Substitutions in a nanobody against an archaeal Lrp/AsnC family transcriptional regulator

The target is an Lrp/AsnC family transcriptional regulator from Archaea.

Target sequence: MLSAYVLINTEAGKEKEVLDSLNSNDSVVDVSIVYGQYDLIAKVFLDDASDLPSFIMETIRPIGGITGTSTLLAAYDPSSA

Starting nanobody, numbered sequentially along the chain: QVQLQESGGGLVQAGGSLRLSCAASGTDFSIDYNGWYRQAPGKERELVAGISKDGSIKYADSVKSRFTISRDNAKNTVYLQMNSLKPEDTAVYYCAALDSASLYKDYWGQGTQVTVSS

Folding the sequences together gives this model.
Amino acid sequence: MLSAYVLINTEAGKEKEVLDSLNSNDSVVDVSIVYGQYDLIAKVFLDDASDLPSFIMETIRPIGGITGTSTLLAAYDPSSA
Amino acid sequence: QVQLQESGGGLVQAGGSLRLSCAASGTDFSIDYNGWYRQAPGKERELVAGISKDGSIKYADSVKSRFTISRDNAKNTVYLQMNSLKPEDTAVYYCAALDSASLYKDYWGQGTQVTVSS
């Protein structure tokens, strides 16, 4: 089990649309529109760390309105322990 | 940081072939995923083909058996061989790379136009 936080930027005005798309994915545990350098943050659970690159590029990045992503891997996630 | 440079686009007749190349350059990068995406006028950008670091490959259903993604790790270059081209393949093609050394940041080329005439 891998926990990761995907930091997402969007086209102006697309934040809710992107949030709704992310919420429809079973691997997305939580997603919020946030203030700051990024527009959204999504927490994701995956079975295997080797799945993360394909998840980002095949599932997340094709969502209309996303302009860029970065991902932080959780070193420890107490909710999954 | 990684920079991506695409080449190989152009005009071709239906049934023809093109080979796209995407060279990665820069410092301190570790590419975990390479992909080709395309965007036709008025449409959303879509995945065409992807290749993971471990060699796993995915194709869009619309291009299966006609397109082949491959990677030359010594040259840091990914290729898309496009055979049996159709007018529906007309789009700007973008290469992308996911760099695990920079927090899995996605990097994109500027795009190359592919136009398939009937």

All structures and binding effects described here are computational predictions, and none is an experimental measurement.

Trial 1. S52N replaces a serine in the binder's CDR2 that only grazes target S54. Predicted binding is essentially unchanged, and the starting design remains the incumbent. The asparagine forms a hydrogen bond to target S54, but in this setting the bond apparently adds little.

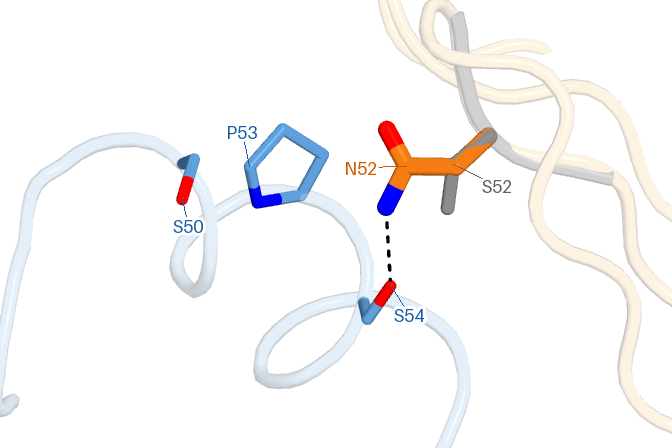
Binder S52N near target S50, P53 and S54, with the old side chain in gray, the new one in orange and target residues in blue. Dashes in these pictures mark polar contacts in a single prediction; the description keeps to bonds found in a majority of the models.

Trial 2. Y33M replaces a CDR1 tyrosine that lies against target P53, S54, M57 and E58 and hydrogen-bonds to E58. Predicted affinity falls sharply, and the substitution is dropped. The methionine contacts target P53, M57 and R61. Nearby, binder Y37 gains a hydrogen bond to target R61, while binder D32 loses target P53. Methionine may be a poor compromise, taking up room beside the target helix without supplying a polar contact of its own.

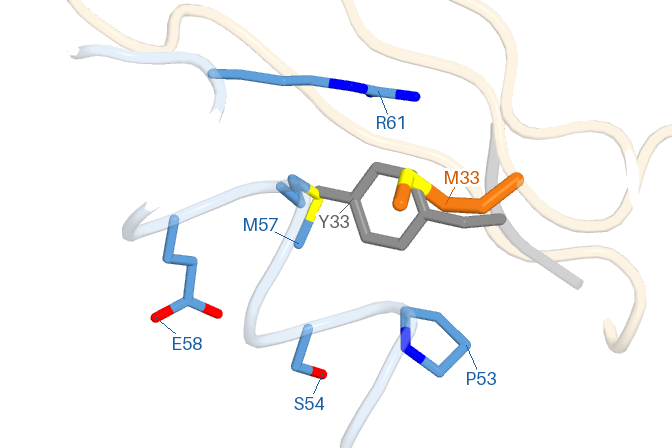
Binder Y33M with target P53, S54, M57, E58 and R61.

Trial 3. D32N in CDR1 is combined with K105Y in CDR3. The aspartate rests against target P53, and the lysine just reaches target T69 and S70. The pair is predicted to be very harmful and is not kept. Binder N32 retains the proline contact, and Y105 settles against target S70. These contacts do not explain the loss, and either substitution, each of which removes a charge, could be responsible.

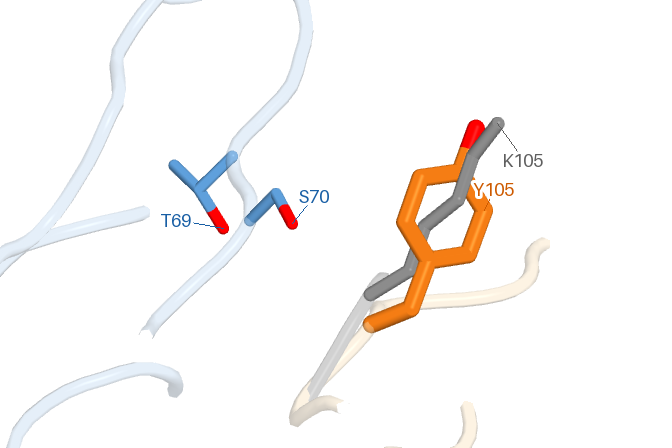
Binder K105Y beside target T69 and S70.

Trial 4. Y104W enlarges a CDR3 aromatic residue that sits on target L52, I56 and L73. The substitution is predicted to be harmless but brings no clear gain, so the incumbent stands. Tryptophan meets the same residues, which suggests that this hydrophobic patch accommodates either ring.

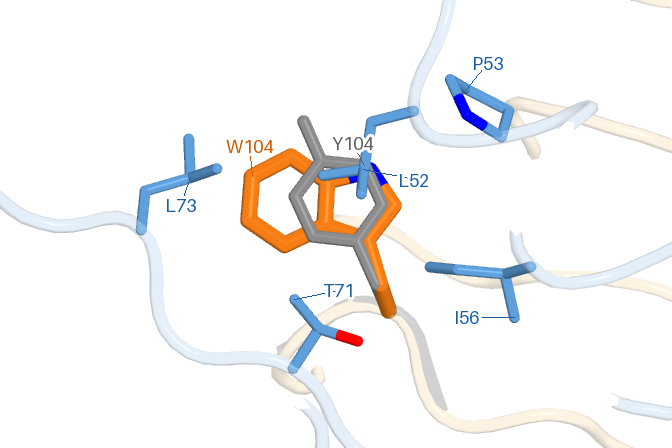
Binder Y104W with target L52, P53, I56, T71 and L73.

Trial 5. Y33G removes the CDR1 side chain that covers target P53, S54, M57 and E58, along with its hydrogen bond to E58. Predicted binding is stronger, and this design becomes the incumbent. The glycine backbone hydrogen-bonds to target R61, which also gains a hydrogen bond from binder Y37 and packing from binder Y37 and A96. The close approach of like charges between binder R45 and target R61 disappears. Removing the ring probably lets the binder enclose the target arginine more snugly, outweighing the contacts surrendered along the helix.

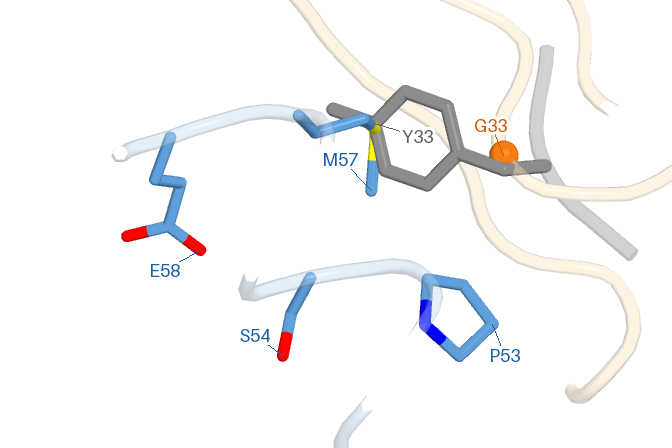
Binder Y33G with target P53, S54, M57 and E58.

Trial 6. L98F changes a CDR3 leucine in contact with target P53 and I56. The variant is expected to be a much weaker binder than the incumbent, and leucine stays. Phenylalanine touches the same residues, so the contacts alone offer no explanation. Its larger, flat ring may fit poorly in a space suited to leucine.

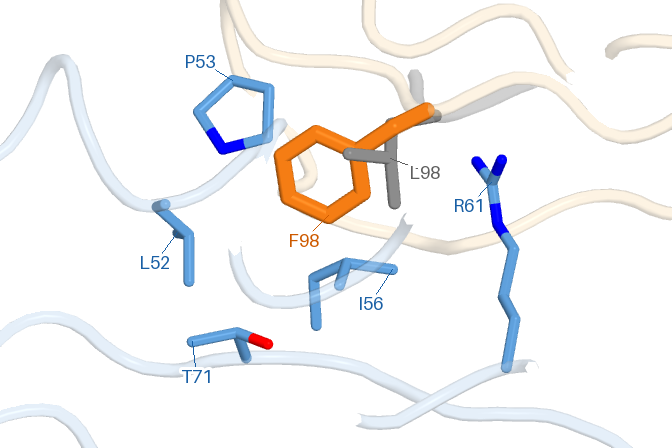
Binder L98F among target L52, P53, I56, R61 and T71.

Trial 7. G50H in CDR2 and A97E in CDR3 replace small residues that lightly touch target M57 and R61, respectively. Predicted affinity falls steeply, and neither is retained. The complex cannot be modelled reliably, so no new contacts can be assigned. Added bulk near the target helix is a plausible cause, although the two effects cannot be separated.

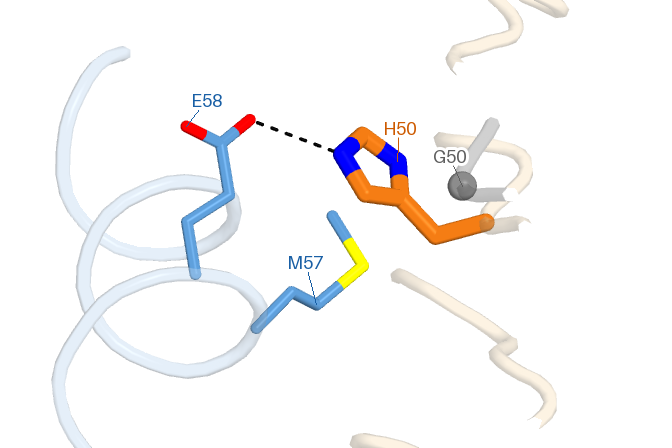
Binder G50H near target M57 and E58.

Trial 8. D32G and L98G remove two binder side chains that both lean on target P53, with the leucine also reaching target I56. Predicted binding is far weaker, and the incumbent is unchanged. No dependable binding arrangement emerges. Lost packing around the proline and greater flexibility in CDR1 and CDR3 could both contribute.

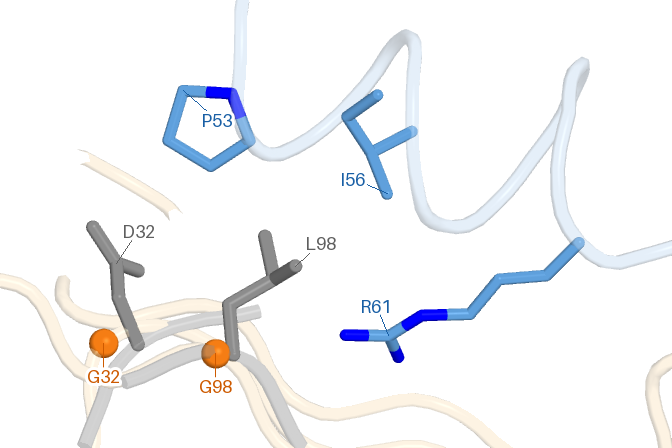
Binder L98G and D32G with target P53, I56 and R61.

Trial 9. G35M is made together with L103V. Binder G35 is in marginal contact with target R61, while binder L103 pairs its backbone with target T71 and lies against target L72. The combination is predicted to be strongly harmful and is discarded. The binder's placement becomes uncertain. Methionine might crowd the space around target R61, or the shorter, β-branched valine might sit less well against the target strand, but neither is tested alone.

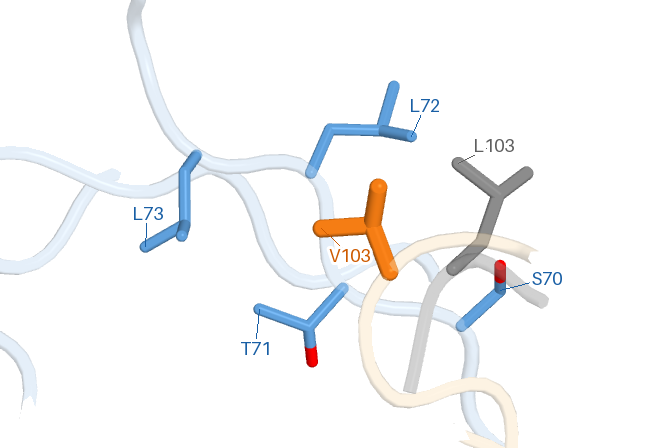
Binder L103V alongside target S70, T71, L72 and L73.

Trial 10. S52N is made again, now in the design carrying Y33G, where the serine skims target P53 and M57. Predicted affinity rises, and the new incumbent carries both substitutions. The asparagine hydrogen-bonds to target S54, as it does in trial 1, where it makes no appreciable difference. The two backgrounds differ only at binder position 33, so removing the tyrosine, itself a neighbour of target S54, may allow the bond a more favorable geometry.

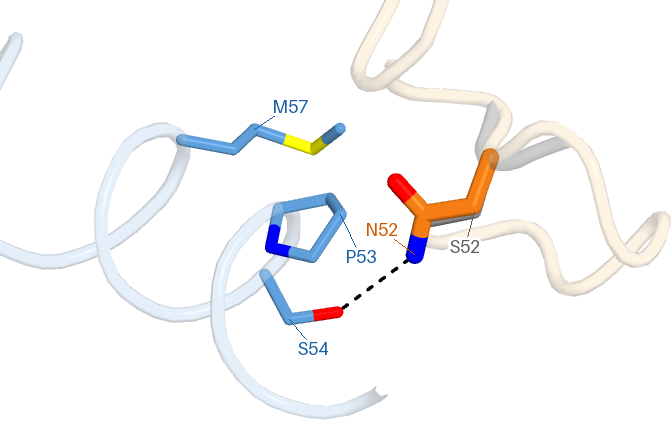
Binder S52N with target P53, S54 and M57.

Trial 11. A97Y places an aromatic ring at a CDR3 position where alanine scarcely reaches target R61. The result is expected to be a far weaker binder, and alanine is kept. Tyrosine engages that arginine no more closely, although binder R45 gains a hydrogen bond to the backbone of target I66. The contacts leave the loss unexplained; the ring may disturb the base of the binder's own CDR3 loop.

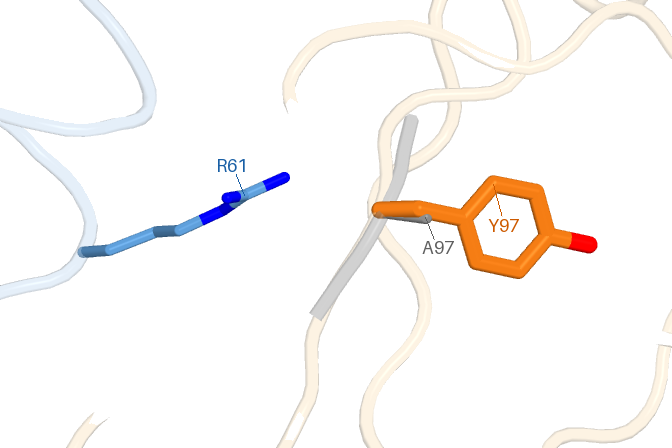
Binder A97Y near target R61.

Trial 12. G33Y restores the original CDR1 tyrosine, and L98I changes the branching of a CDR3 side chain. Beforehand, the glycine backbone bonds to target R61 and the leucine contacts target P53 and I56. Predicted binding is much weaker, so both are dropped. The binder shifts on the target: Y33 recovers its original contacts, I98 meets target P53, I56 and M57, and binder Y37 loses its hydrogen bond and packing with target R61. This resembles a reversal of trial 5, suggesting that a looser hold on the arginine is costly, though isoleucine may share responsibility.

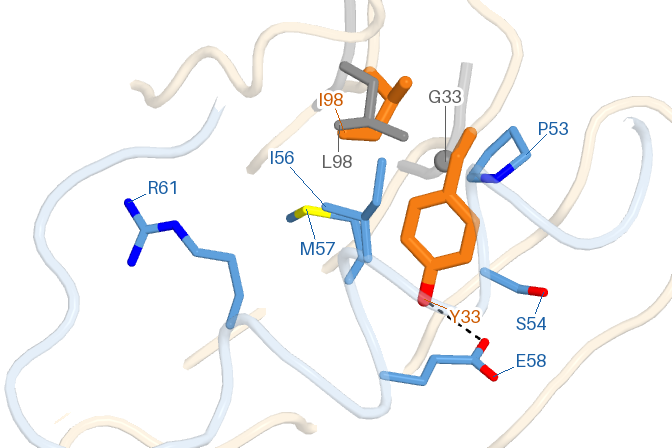
Binder G33Y and L98I with target P53, S54, I56, M57, E58 and R61.

Trial 13. L98F and Y104I alter two hydrophobic CDR3 residues, the leucine lying on target P53 and I56 and the tyrosine on target L52 and L73. A large fall in predicted affinity leaves the incumbent in place. No trustworthy model of the complex is obtained. Because L98F alone is predicted to be very harmful in trial 6, it may suffice as a cause, and the effect of Y104I remains unknown.

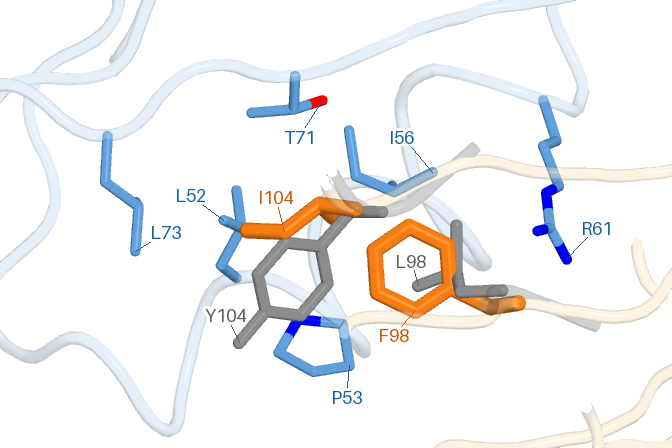
Binder Y104I and L98F with target L52, P53, I56, R61, T71 and L73.

Trial 14. G50I adds a branched side chain to a CDR2 glycine that only brushes target M57. It is predicted to be highly harmful and is not carried forward. Isoleucine packs against target M57 and E58, but binder G33 loses its hydrogen bond to target R61, and binder D32 and L47 lose target P53 and M57, respectively. The side chain probably acts as a wedge, making local contacts at the expense of the wider fit.

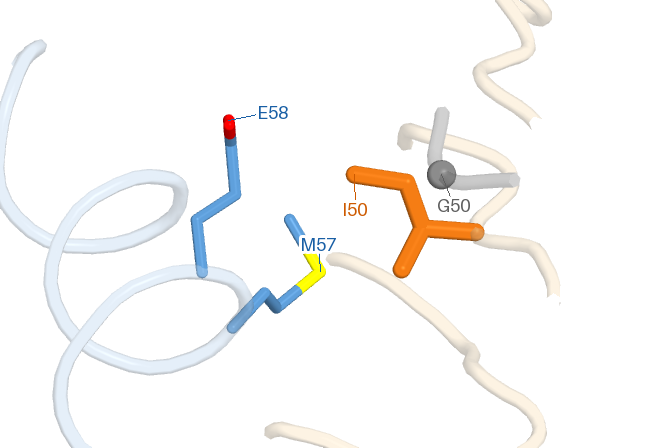
Binder G50I beside target M57 and E58.

Trial 15. L103D and Y104W change adjacent CDR3 residues. The leucine shares a backbone hydrogen bond with target T71 and touches target L72, and the tyrosine rests on target L52 and L73. The pair is predicted to be helpful, and both join Y33G and S52N in the incumbent. Binder D103 preserves the backbone bond and the contact with target L72, while W104 now lies against target L52, P53 and T71. The broader ring may bridge the target's helix and strand, and aspartate may suit a partly exposed strand edge. Neither can be credited alone, since the only separate test of Y104W, in trial 4, is neutral and uses a different background.

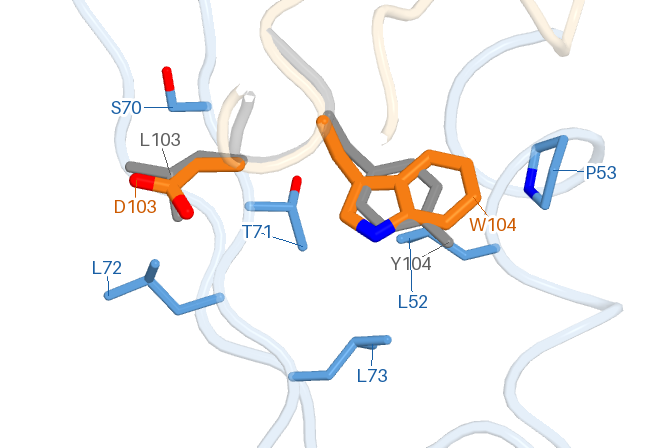
Binder Y104W and L103D with target L52, P53, S70, T71, L72 and L73.

Trial 16. D103G removes the side chain of the newly introduced aspartate, which contacts target L72 and is backbone-paired with target T71. Predicted binding is weaker, and aspartate stays. Glycine keeps the pairing and adds a backbone hydrogen bond to target S70, but no longer packs against target L72. Contacts gained by binder R45 and D106 do not compensate. A side chain here probably helps by touching the target leucine and restraining the paired backbone.

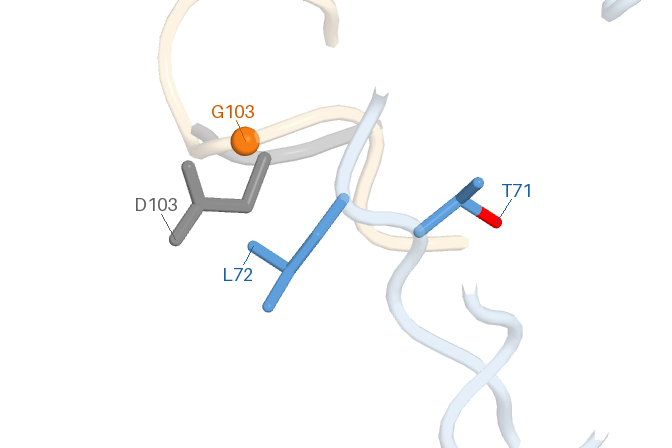
Binder D103G next to target T71 and L72.

Trial 17. N34H replaces a CDR1 asparagine in faint contact with target M57 and R61. Predicted affinity holds roughly steady, and the incumbent is retained. Histidine only grazes target M57, consistent with a position that contributes little directly to the interface.

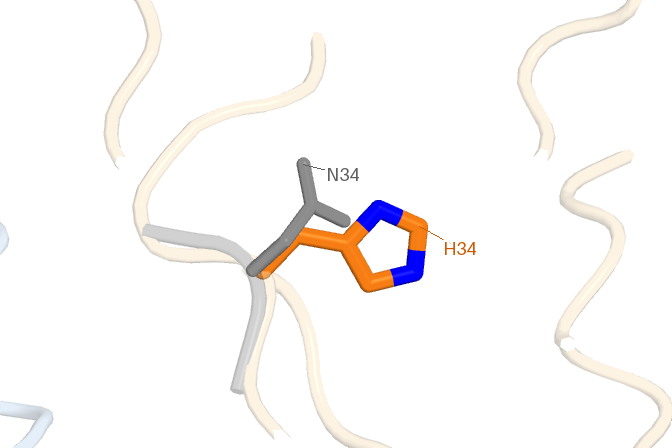
Binder N34H, with no target residue close enough to be drawn.

Trial 18. G50M puts a long, flexible side chain on the CDR2 glycine that just reaches target M57. This variant is expected to be a much weaker binder and is set aside. Methionine contacts target M57 and E58, while binder D32 and L47 lose their packing on target P53 and M57, and binder N52 loses its hydrogen bond to target S54. The resemblance to G50I suggests that the difficulty is bulk, whether branched or flexible.

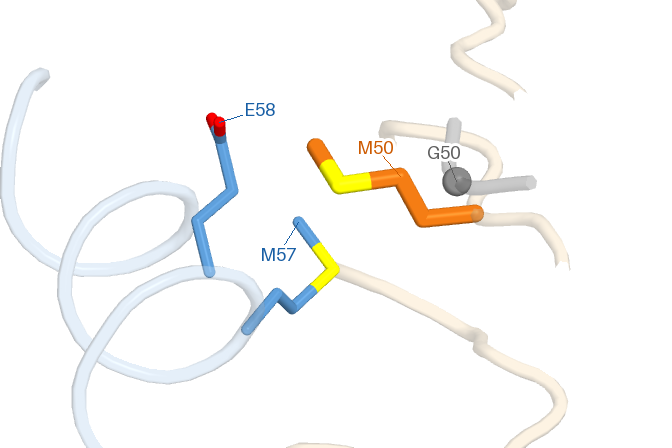
Binder G50M beside target M57 and E58.

The best design is the incumbent from trial 15, carrying Y33G, S52N, L103D and Y104W. Its predicted binding is far stronger than that of the starting nanobody, and its interface is modelled with confidence.

Final sequence: QVQLQESGGGLVQAGGSLRLSCAASGTDFSIDGNGWYRQAPGKERELVAGINKDGSIKYADSVKSRFTISRDNAKNTVYLQMNSLKPEDTAVYYCAALDSASDWKDYWGQGTQVTVSS

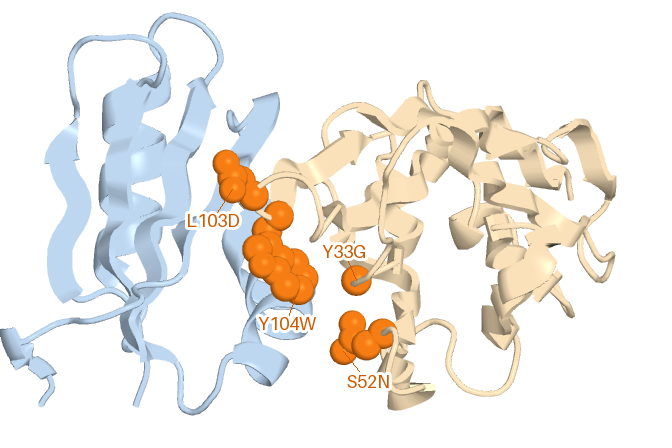
The whole final complex, with the target in pale blue, the binder in pale orange and the side chains that differ from the start as orange spheres.

The predictions favor a binder that fits closely against the target helix from L52 to R61 and surrounds the arginine at its end. Target R61 receives a salt bridge from binder D106, hydrogen bonds from binder Y37 and the G33 backbone, and packing from binder A96 and W108. Of these positions only 33 is varied, and there glycine is preferred to tyrosine or methionine. With that glycine present, asparagine is favored at binder position 52, where it hydrogen-bonds to target S54. Along the same helix, binder D32 and L98 cover target P53, binder Y37 and L47 meet target M57, and binder K58 forms a salt bridge with target E58.

At the neighbouring target strand, the favored design pairs the backbones of binder residues 103 and 106 with target T71 and T69. Binder position 103 does better with a side chain that reaches target L72 than with glycine, and position 104 accommodates a large aromatic ring against target L52. Aspartate with tryptophan is the best combination tried.

The predictions disfavor bulk at binder positions 50 and 97 and phenylalanine in place of binder L98. Substitutions at binder D32, G35 and K105 appear only in pairs predicted to be harmful, so the case for preserving each is less certain. Overall, the modelled interface favors small residues where the target helix comes closest, even when a larger side chain would add contacts of its own.